Client: What surface does my 70-residue minibinder cover on its target, a peptidase M23 domain-containing protein from Cyanophyceae?

Target: MTTLVLIITNSLILVKPKSVQAQTIPVTASWRQASFPVENFQAYTSGYGYRMHPISGDTRFHRGLDLAAPLGSYVRSWWSGQVVSLSDHTGCGTMITIQSGKWTHIYCHLMGSVENTAKGTVLVDRSGGIVLWQGQNVPAGARIARVGMTGRTTGPHLHWELKYNGNHIDPADVLRQMFAQRI

Starting binder: MTVRDYALAAFARMPGESDVSPEEFREMAKTQSENDVRAFLFLMQEYLAKGDREAARRVLQRFIKAARRR

A model of the two together, with the target as the first chain:
């Protein structure tokens, strides 16, 4: 830390170096209405960012949060938006992508399957009462899916990603803002 | 176990950080929305996992203060 203070007959500007320029996450006027993305939340099991595997020592980048909840727990849309992609064939398993302005939110390891029909692409989870169409608009807090074990997973949890302007961001920062605006 | 039971477990990991008993905290958590209890639980677990007990303390104090305003 270096602070320069010069007191002379000429005007001088105090210059304080910034240590770290943190990524700015935009604050909306209404994060008070955002929803925590999973019901019956039990445990934060894995965070965003680089981490070292405790046994192998490999560094891995985790693009979201892993939120443990019982199998079949409802998933709620974090924010109002439009369903822009549905998939069930990748390591994410049954997956929903929602666009909310400059925000993209992604939900992985869901129950149900994705079908391409003459009416469009649809996610169906009959026992959970979920029928969700690509192109559908959903409000914040809407039940959009249930926690499953599809794709690459070792137990029931939601994998939840956030992007702003196409860039992955740490969803914990958004949850922190939601808490601060409501509490 | 409910989300409020998990929140009480998180509270219990912060002994001496408040003047609130576990029984009082349980009643306070009942007055808060499920959405708010979920956010509280997540932040407590994240900060405690990072070893940032100062941040966890601030989250706890804010939650208690909000519950007292109810």
């Amino acid at each position: 830390m270096t602070t320069l203070v010069l007191i002379i007959t000429n005007s001088l500007i105090l210059v304080k170096p910034k240590s770290v320029q943190a990524q700015t996450i935009p604050v909306t006027a209404s994060w008070r209405q955002a929803s925590f993305p999973v019901e019956n939340f039990q445990a934060y099991t894995s965070g965003y960012g680089y981490r070292m595997h405790p046994i192998s020592g490999d560094t891995r980048f985790h693009r979201g949060l892993d939120l443990a909840a019982p199998l079949g727990s409802y998933v709620r849309s974090w924010w109002s938006g439009q369903v822009v992609s549905l998939s069930d064939h990748t390591g994410c398993g049954t997956m929903i992508t929602i666009q909310s302005g400059k925000w993209t939110h992604i939900y992985c390891h869901l129950m149900g399957s994705v079908e391409n029909t003459a009416k469009g692409t649809v996610l169906v989870d009959r026992s959970g009462g979920i029928v969700l169409w690509q192109g559908q608009n959903v409000p914040a807090g809407a039940r959009i899916a249930r926690v499953g074990m599809t794709g690459r997973t070792t137990g029931p949890h939601l994998h939840w990603e956030l992007k702003y302007n196409g860039n992955h961001i740490d969803p914990a920062d958004v949850l922190r803002q939601m808490f601060a605006q409501r509490i | 176990m409910t989300v409020r039971d998990y929140a009480l477990a998180a509270f219990a990991r912060m002994p001496g950080e408040s003047d609130v008993s576990p029984e009082e905290f349980r009643e306070m958590a009942k007055t808060q929305s499920e959405n708010d209890v979920r956010a509280f639980l997540f932040l407590m677990q994240e900060y405690l996992a990072k070893g940032d007990r100062e941040a966890a303390r601030r989250v706890l104090q804010r939650f208690i203060k909000a519950a007292r305003r109810r």

Consultant: It covers loop and strand residues between the target's A34 and Y44, the strand residues L65 and L67, and the final helix, including L175, R176 and F179. The structures and effects described here all come from a structure prediction model, with no binding measurements behind them.

Client: The binder's N35, in helix 3, hydrogen-bonds to the backbone of target A34 and F36 and rests against S35. With N35M, would the complex be more or less stable?

Consultant: Much less stable, by prediction. Methionine touches target S35, F36 and R182, but it has no amide to make those hydrogen bonds, which probably explains the loss. The starting binder remains the parent, the best design so far and the basis of each new mutant.

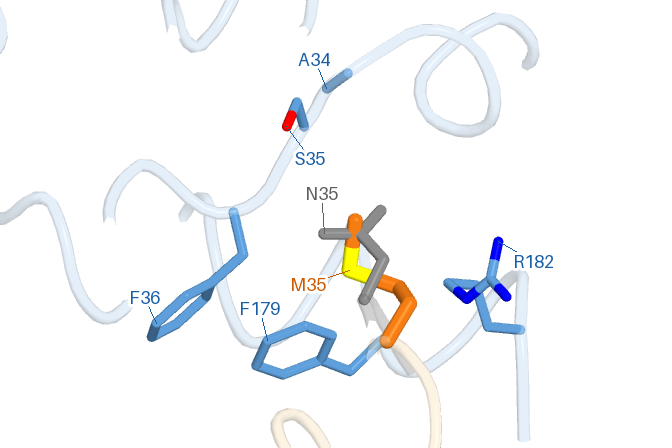
N35M is shown with the old side chain in gray, the new one in orange, and target A34, S35, F36, F179 and R182 in blue. These views use one predicted model apiece and draw its polar contacts as dashes; the discussion ignores those that don't recur across predictions.

Client: Binder E46, also in helix 3, touches target Y44, forms a salt bridge with R176 and lies near the like-charged D170. What's the binding verdict on E46D?

Consultant: Unfavorable: weaker predicted binding. Aspartate keeps the contact with target Y44 and the salt bridge, but binder N35 loses its hydrogen bonds. The helix may shift to let the shorter acid reach its partner.

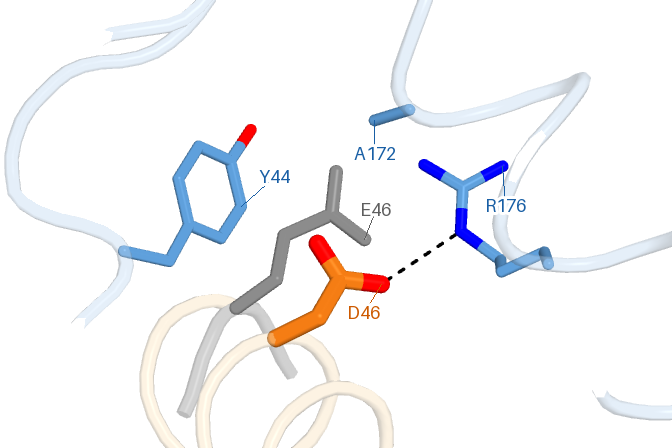
E46D is shown with target Y44, A172 and R176.

Client: Binder L43, in the same helix, lies against target R176 and F179. Is the effect of L43F on affinity positive, negative or null?

Consultant: Strongly negative, as modelled. The mutant cannot be placed reliably on the target, so its contacts are unknown. The rigid ring may fit poorly against the target helix.

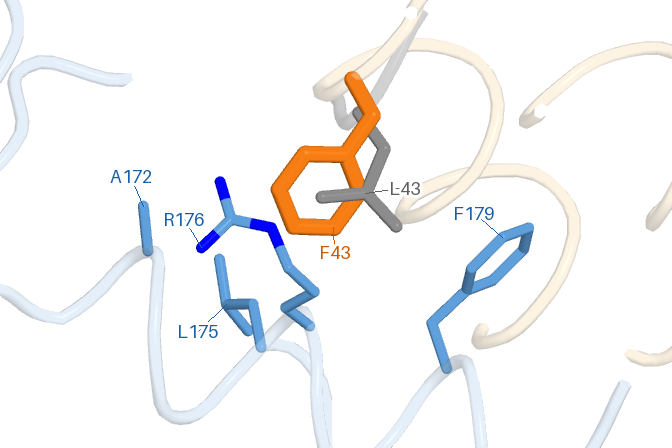
L43F is shown with target A172, L175, R176 and F179.

Client: Back at binder N35, with its bonds to the target loop's backbone, is N35W bad news for binding?

Consultant: Yes, it's predicted to be bad news. Tryptophan lies against target M178, F179 and R182, while binder S33 and D36 lose their links to R182. The new packing apparently cannot replace the lost polar contacts.

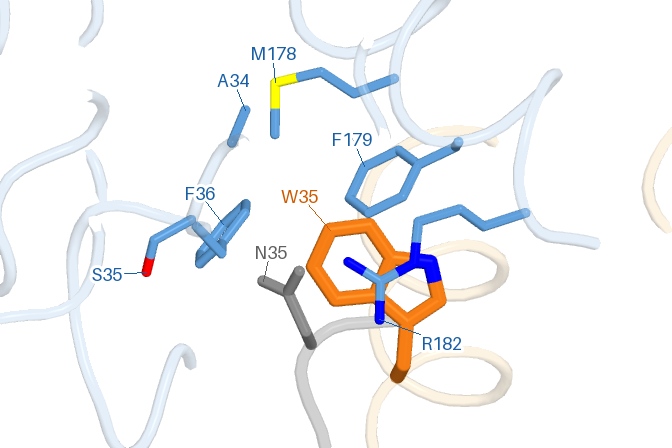
N35W is shown with target A34, S35, F36, M178, F179 and R182.

Client: Is N35E, replacing that same hydrogen-bonding amide, an upgrade over the parent?

Consultant: No, it's a predicted downgrade. Glutamate touches only target R182. Like methionine and tryptophan, it misses the backbone bonds, which suggests that this spot needs asparagine's short reach and its ability to both donate and accept hydrogen bonds.

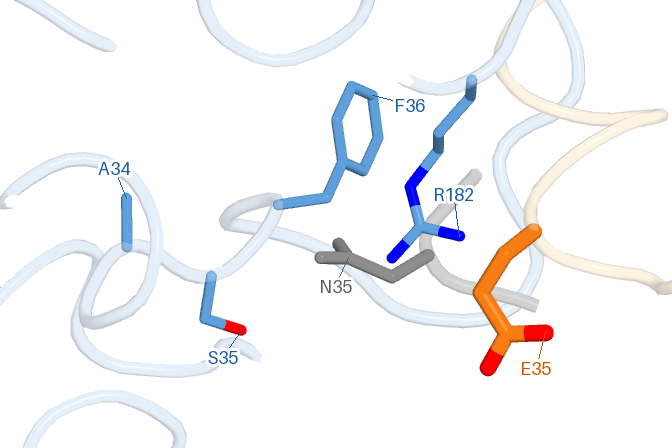
N35E is shown with target A34, S35, F36 and R182.

Client: Binder F40, in helix 3, touches target F179. If F40I went in, would the complex be more or less stable?

Consultant: Less stable, in the model. Isoleucine still reaches target F179, but binder D36 loses touch with target I183, and binder Y47 loses its hydrogen bond to target R176. The smaller, branched side chain may support its neighbors less well.

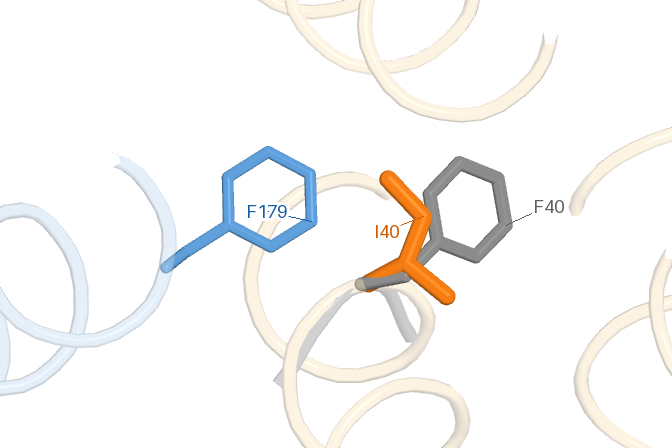
F40I is shown with target F179.

Client: Further along helix 3, binder Q45 hydrogen-bonds to the backbone of target Q42 and Y44 and touches A43. What's the verdict on Q45Y?

Consultant: Very unfavorable: far weaker predicted binding. Tyrosine keeps only the contact with target A43. A glutamine amide can pair with a strand's exposed backbone groups, and the bulky ring probably cannot reproduce that geometry.

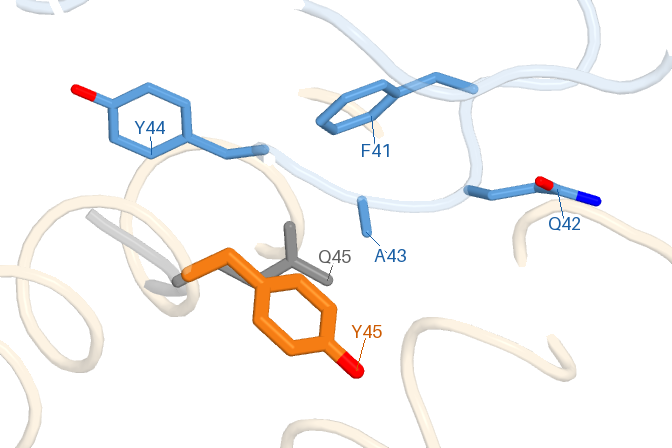
Q45Y is shown with target F41, Q42, A43 and Y44.

Client: Binder F42, in the middle of helix 3, sits in a pocket formed by target F36, F41, Y44, L65, L67, A172 and L175. Is the effect of F42L on affinity positive, negative or null?

Consultant: The computed effect is strongly negative, with no dependable bound arrangement to inspect. Leucine is hydrophobic too, but it probably underfills a pocket whose aromatic walls suit a ring.

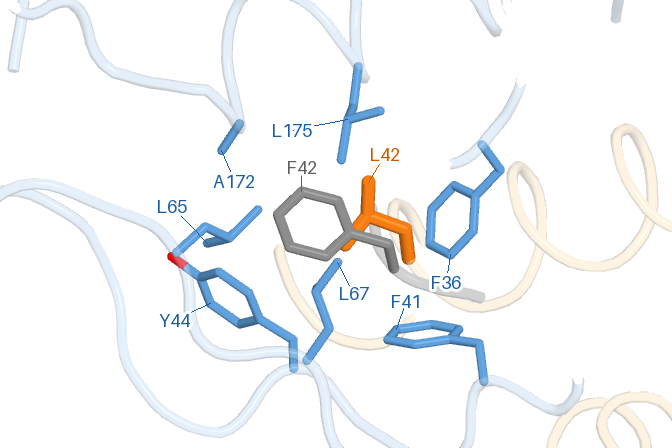
F42L is shown with target F36, F41, Y44, L65, L67, A172 and L175.

Client: Is F42I, in that same pocket, bad news for binding?

Consultant: Yes, very bad news by prediction, and the binder's placement is again uncertain. Rearranging leucine's branching restores neither the reach nor the flat face of phenylalanine, the likely missing features.

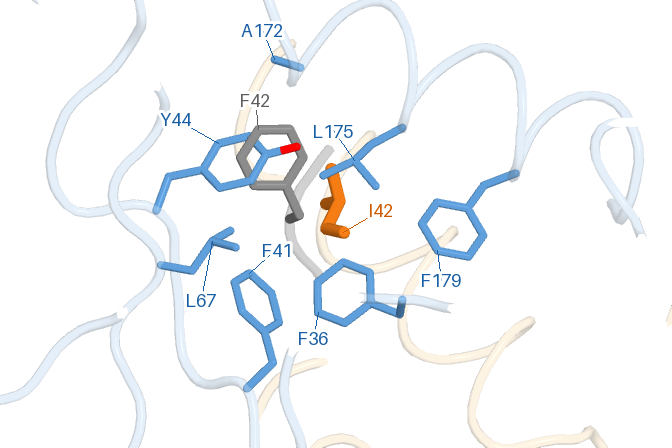
F42I is shown with target F36, F41, Y44, L67, A172, L175 and F179.

Client: Binder A39, a helical turn earlier, touches only target F179. Is A39F an upgrade over the parent?

Consultant: No, it's a predicted sideways move, so it isn't kept. The ring reaches target F36, L175, M178, F179 and R182. However, binder S33 loses its hydrogen bond to target R182, and binder D36 its packing there. Gains and losses may cancel.

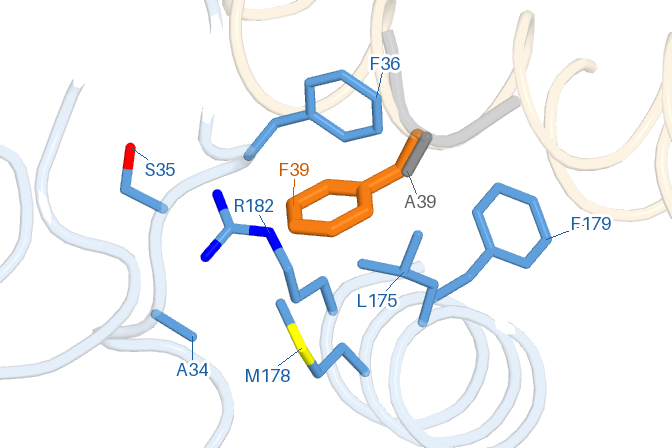
A39F is shown with target F36, L175, M178, F179 and R182.

Client: With L43Q replacing the binder leucine against target R176 and F179, would the complex be more or less stable?

Consultant: It's expected to be far less stable, and no trustworthy contacts emerge. A polar amide probably suits this packed spot poorly. Taken with L43F, that suggests both shape and hydrophobicity matter.

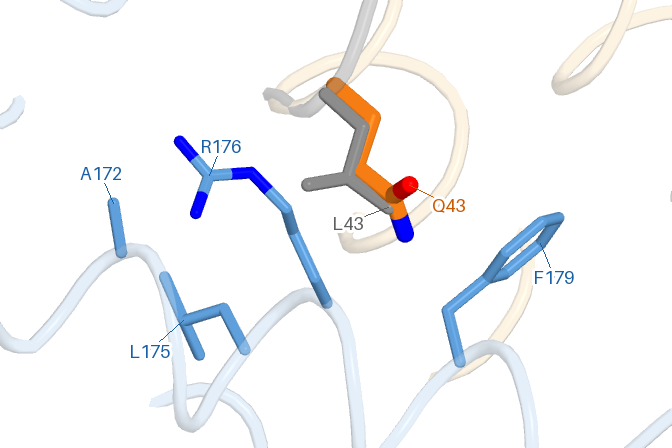
L43Q is shown with target A172, L175, R176 and F179.

Client: Binder R38, in helix 3, lies against target F36 and E39, near the positive charge of target R76. What's the verdict on R38A?

Consultant: Favorable: stronger predicted binding. Alanine nestles against target F36 and F41, and binder E34 gains a hydrogen bond to the backbone of target N40, although some contacts with target R182 go. Removing bulk and charge repulsion plausibly lets the helix seat better. This mutant becomes the parent.

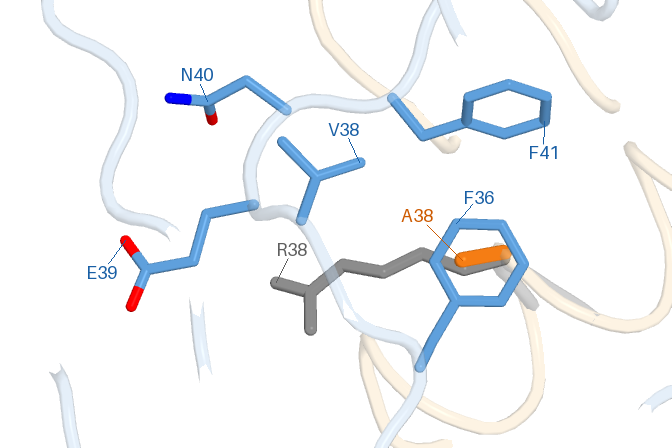
R38A is shown with target F36, V38, E39, N40 and F41.

Client: Binder R62, in helix 4, touches target F179, A180 and I183 and hydrogen-bonds to the A180 backbone. Is the effect of R62K on affinity positive, negative or null?

Consultant: Essentially null, as computed. Lysine still touches target F179 and I183 but lets go of A180, so that hydrogen bond seems dispensable. The parent keeps arginine.

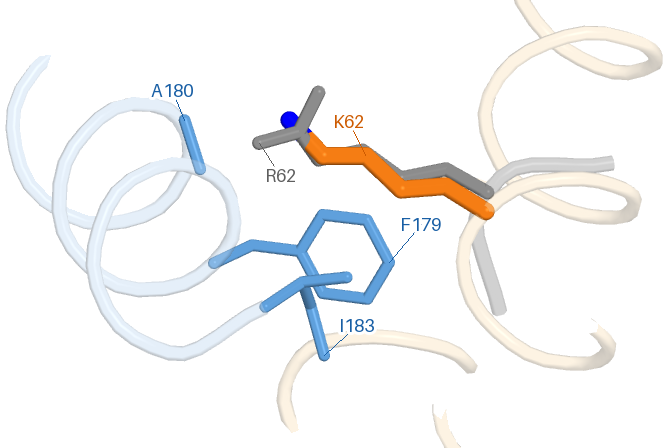
R62K is shown with target F179, A180 and I183.

Client: The parent still has A39, touching target F179. Is A39L bad news for binding?

Consultant: No, it's predicted to be good news. Leucine spans target F36, L175, M178 and F179. It probably fills this hydrophobic hollow without crowding target R182 as phenylalanine may, though the two changes have different parents. The parent now carries R38A+A39L.

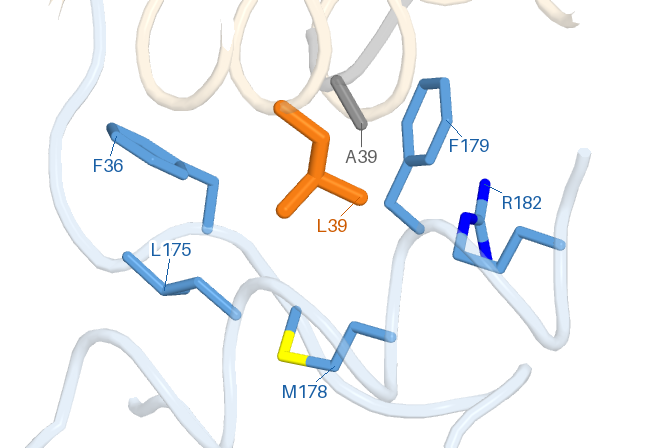
A39L is shown with target F36, L175, M178, F179 and R182.

Client: Is F42K, replacing the binder's ring in the aromatic pocket, an upgrade over this parent?

Consultant: No, it's a large predicted downgrade. Lysine touches target F36, F41, Y44, L65 and L175 but misses L67 and A172. Like leucine and isoleucine it lacks the ring, and burying its charge probably adds a cost.

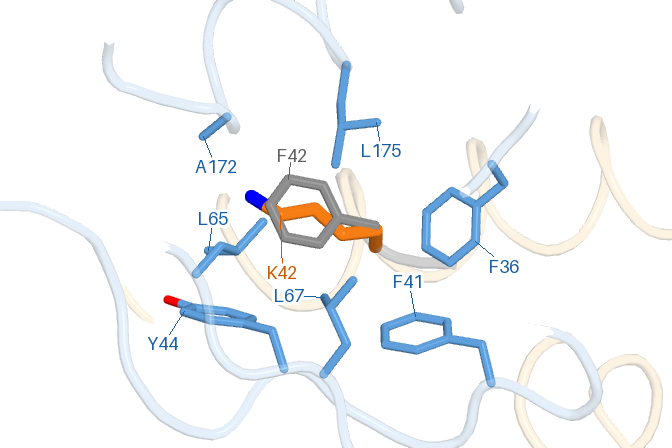
F42K is shown with target F36, F41, Y44, L65, L67, A172 and L175.

Client: Binder L48, in helix 3, has no consistent contact with the target. Would L48F make the complex more or less stable?

Consultant: About equally stable, in the model. Phenylalanine finds no lasting partner on the target either, which probably explains why. Leucine stays.

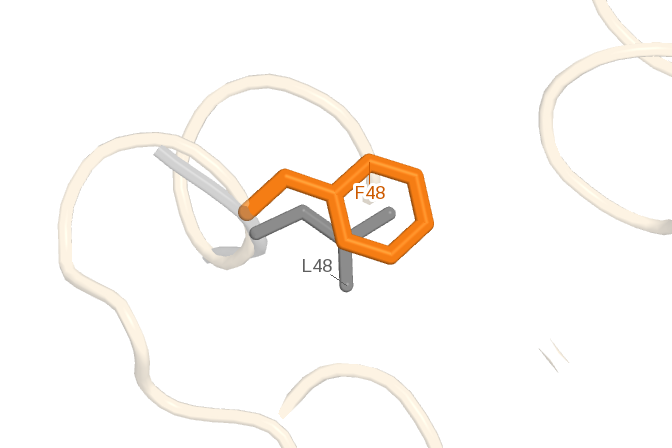
L48F is shown with no target residue near enough to draw.

Client: Binder V59, in helix 4, touches target F179. What's the verdict on V59K?

Consultant: Indifferent: no real change in predicted binding. Lysine still meets target F179, and binder F40 picks up a contact there too. Lysine's carbon chain may stand in for valine while its charge stays in water. The change isn't kept.

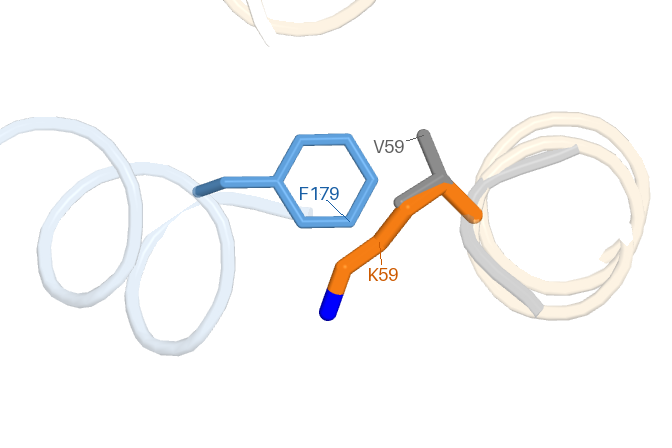
V59K is shown with target F179.

Client: Binder R69, near the end of helix 4, hydrogen-bonds to the backbone of target I183. Is the effect of R69K on affinity positive, negative or null?

Consultant: About null, by prediction, so arginine stays. Lysine makes no persistent target contact. A bond between two chain ends, probably exposed to water, may be worth little.

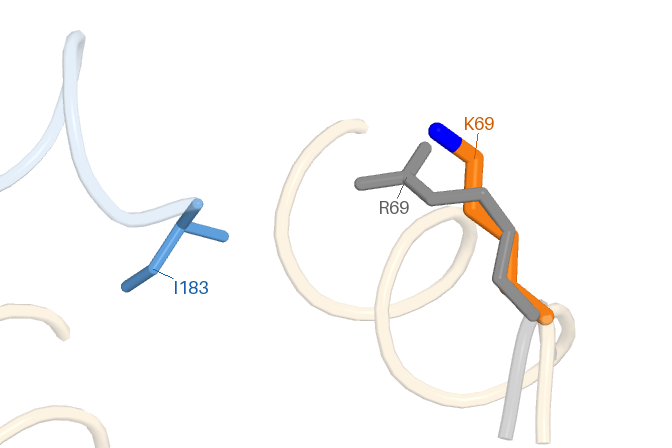
R69K is shown with target I183.

Client: Which design ranks highest overall?

Consultant: R38A+A39L, which has a confidently modelled interface and is predicted to bind far better than the starting binder.

Its sequence: MTVRDYALAAFARMPGESDVSPEEFREMAKTQSENDVALFLFLMQEYLAKGDREAARRVLQRFIKAARRR

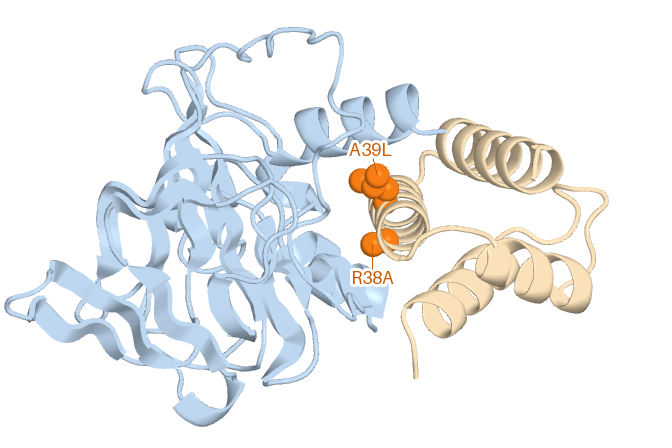
The whole final complex is shown with the target in pale blue, the binder in pale orange and the R38A+A39L side chains as orange spheres.

Client: What does this target want from a binder?

Consultant: The predictions favor an interface carried by binder helix 3, with a closely fitted hydrophobic center. That means phenylalanine at 42 for the aromatic pocket, and leucines at 39 and 43 against the target helix around F179. On either side, they favor the amides of binder N35 and Q45, which hydrogen-bond to the target's backbone. They also prefer a small, neutral alanine to arginine at binder position 38, phenylalanine to isoleucine at 40, and glutamate to aspartate at 46.

They argue against replacing those amides, putting a smaller or charged side chain at 42, or putting an aromatic or polar one at 43. Binder positions 48, 59, 62 and 69 each tolerate the one change tried, so the predictions favor attending first to the fit of helix 3 and its bonds to the target's backbone.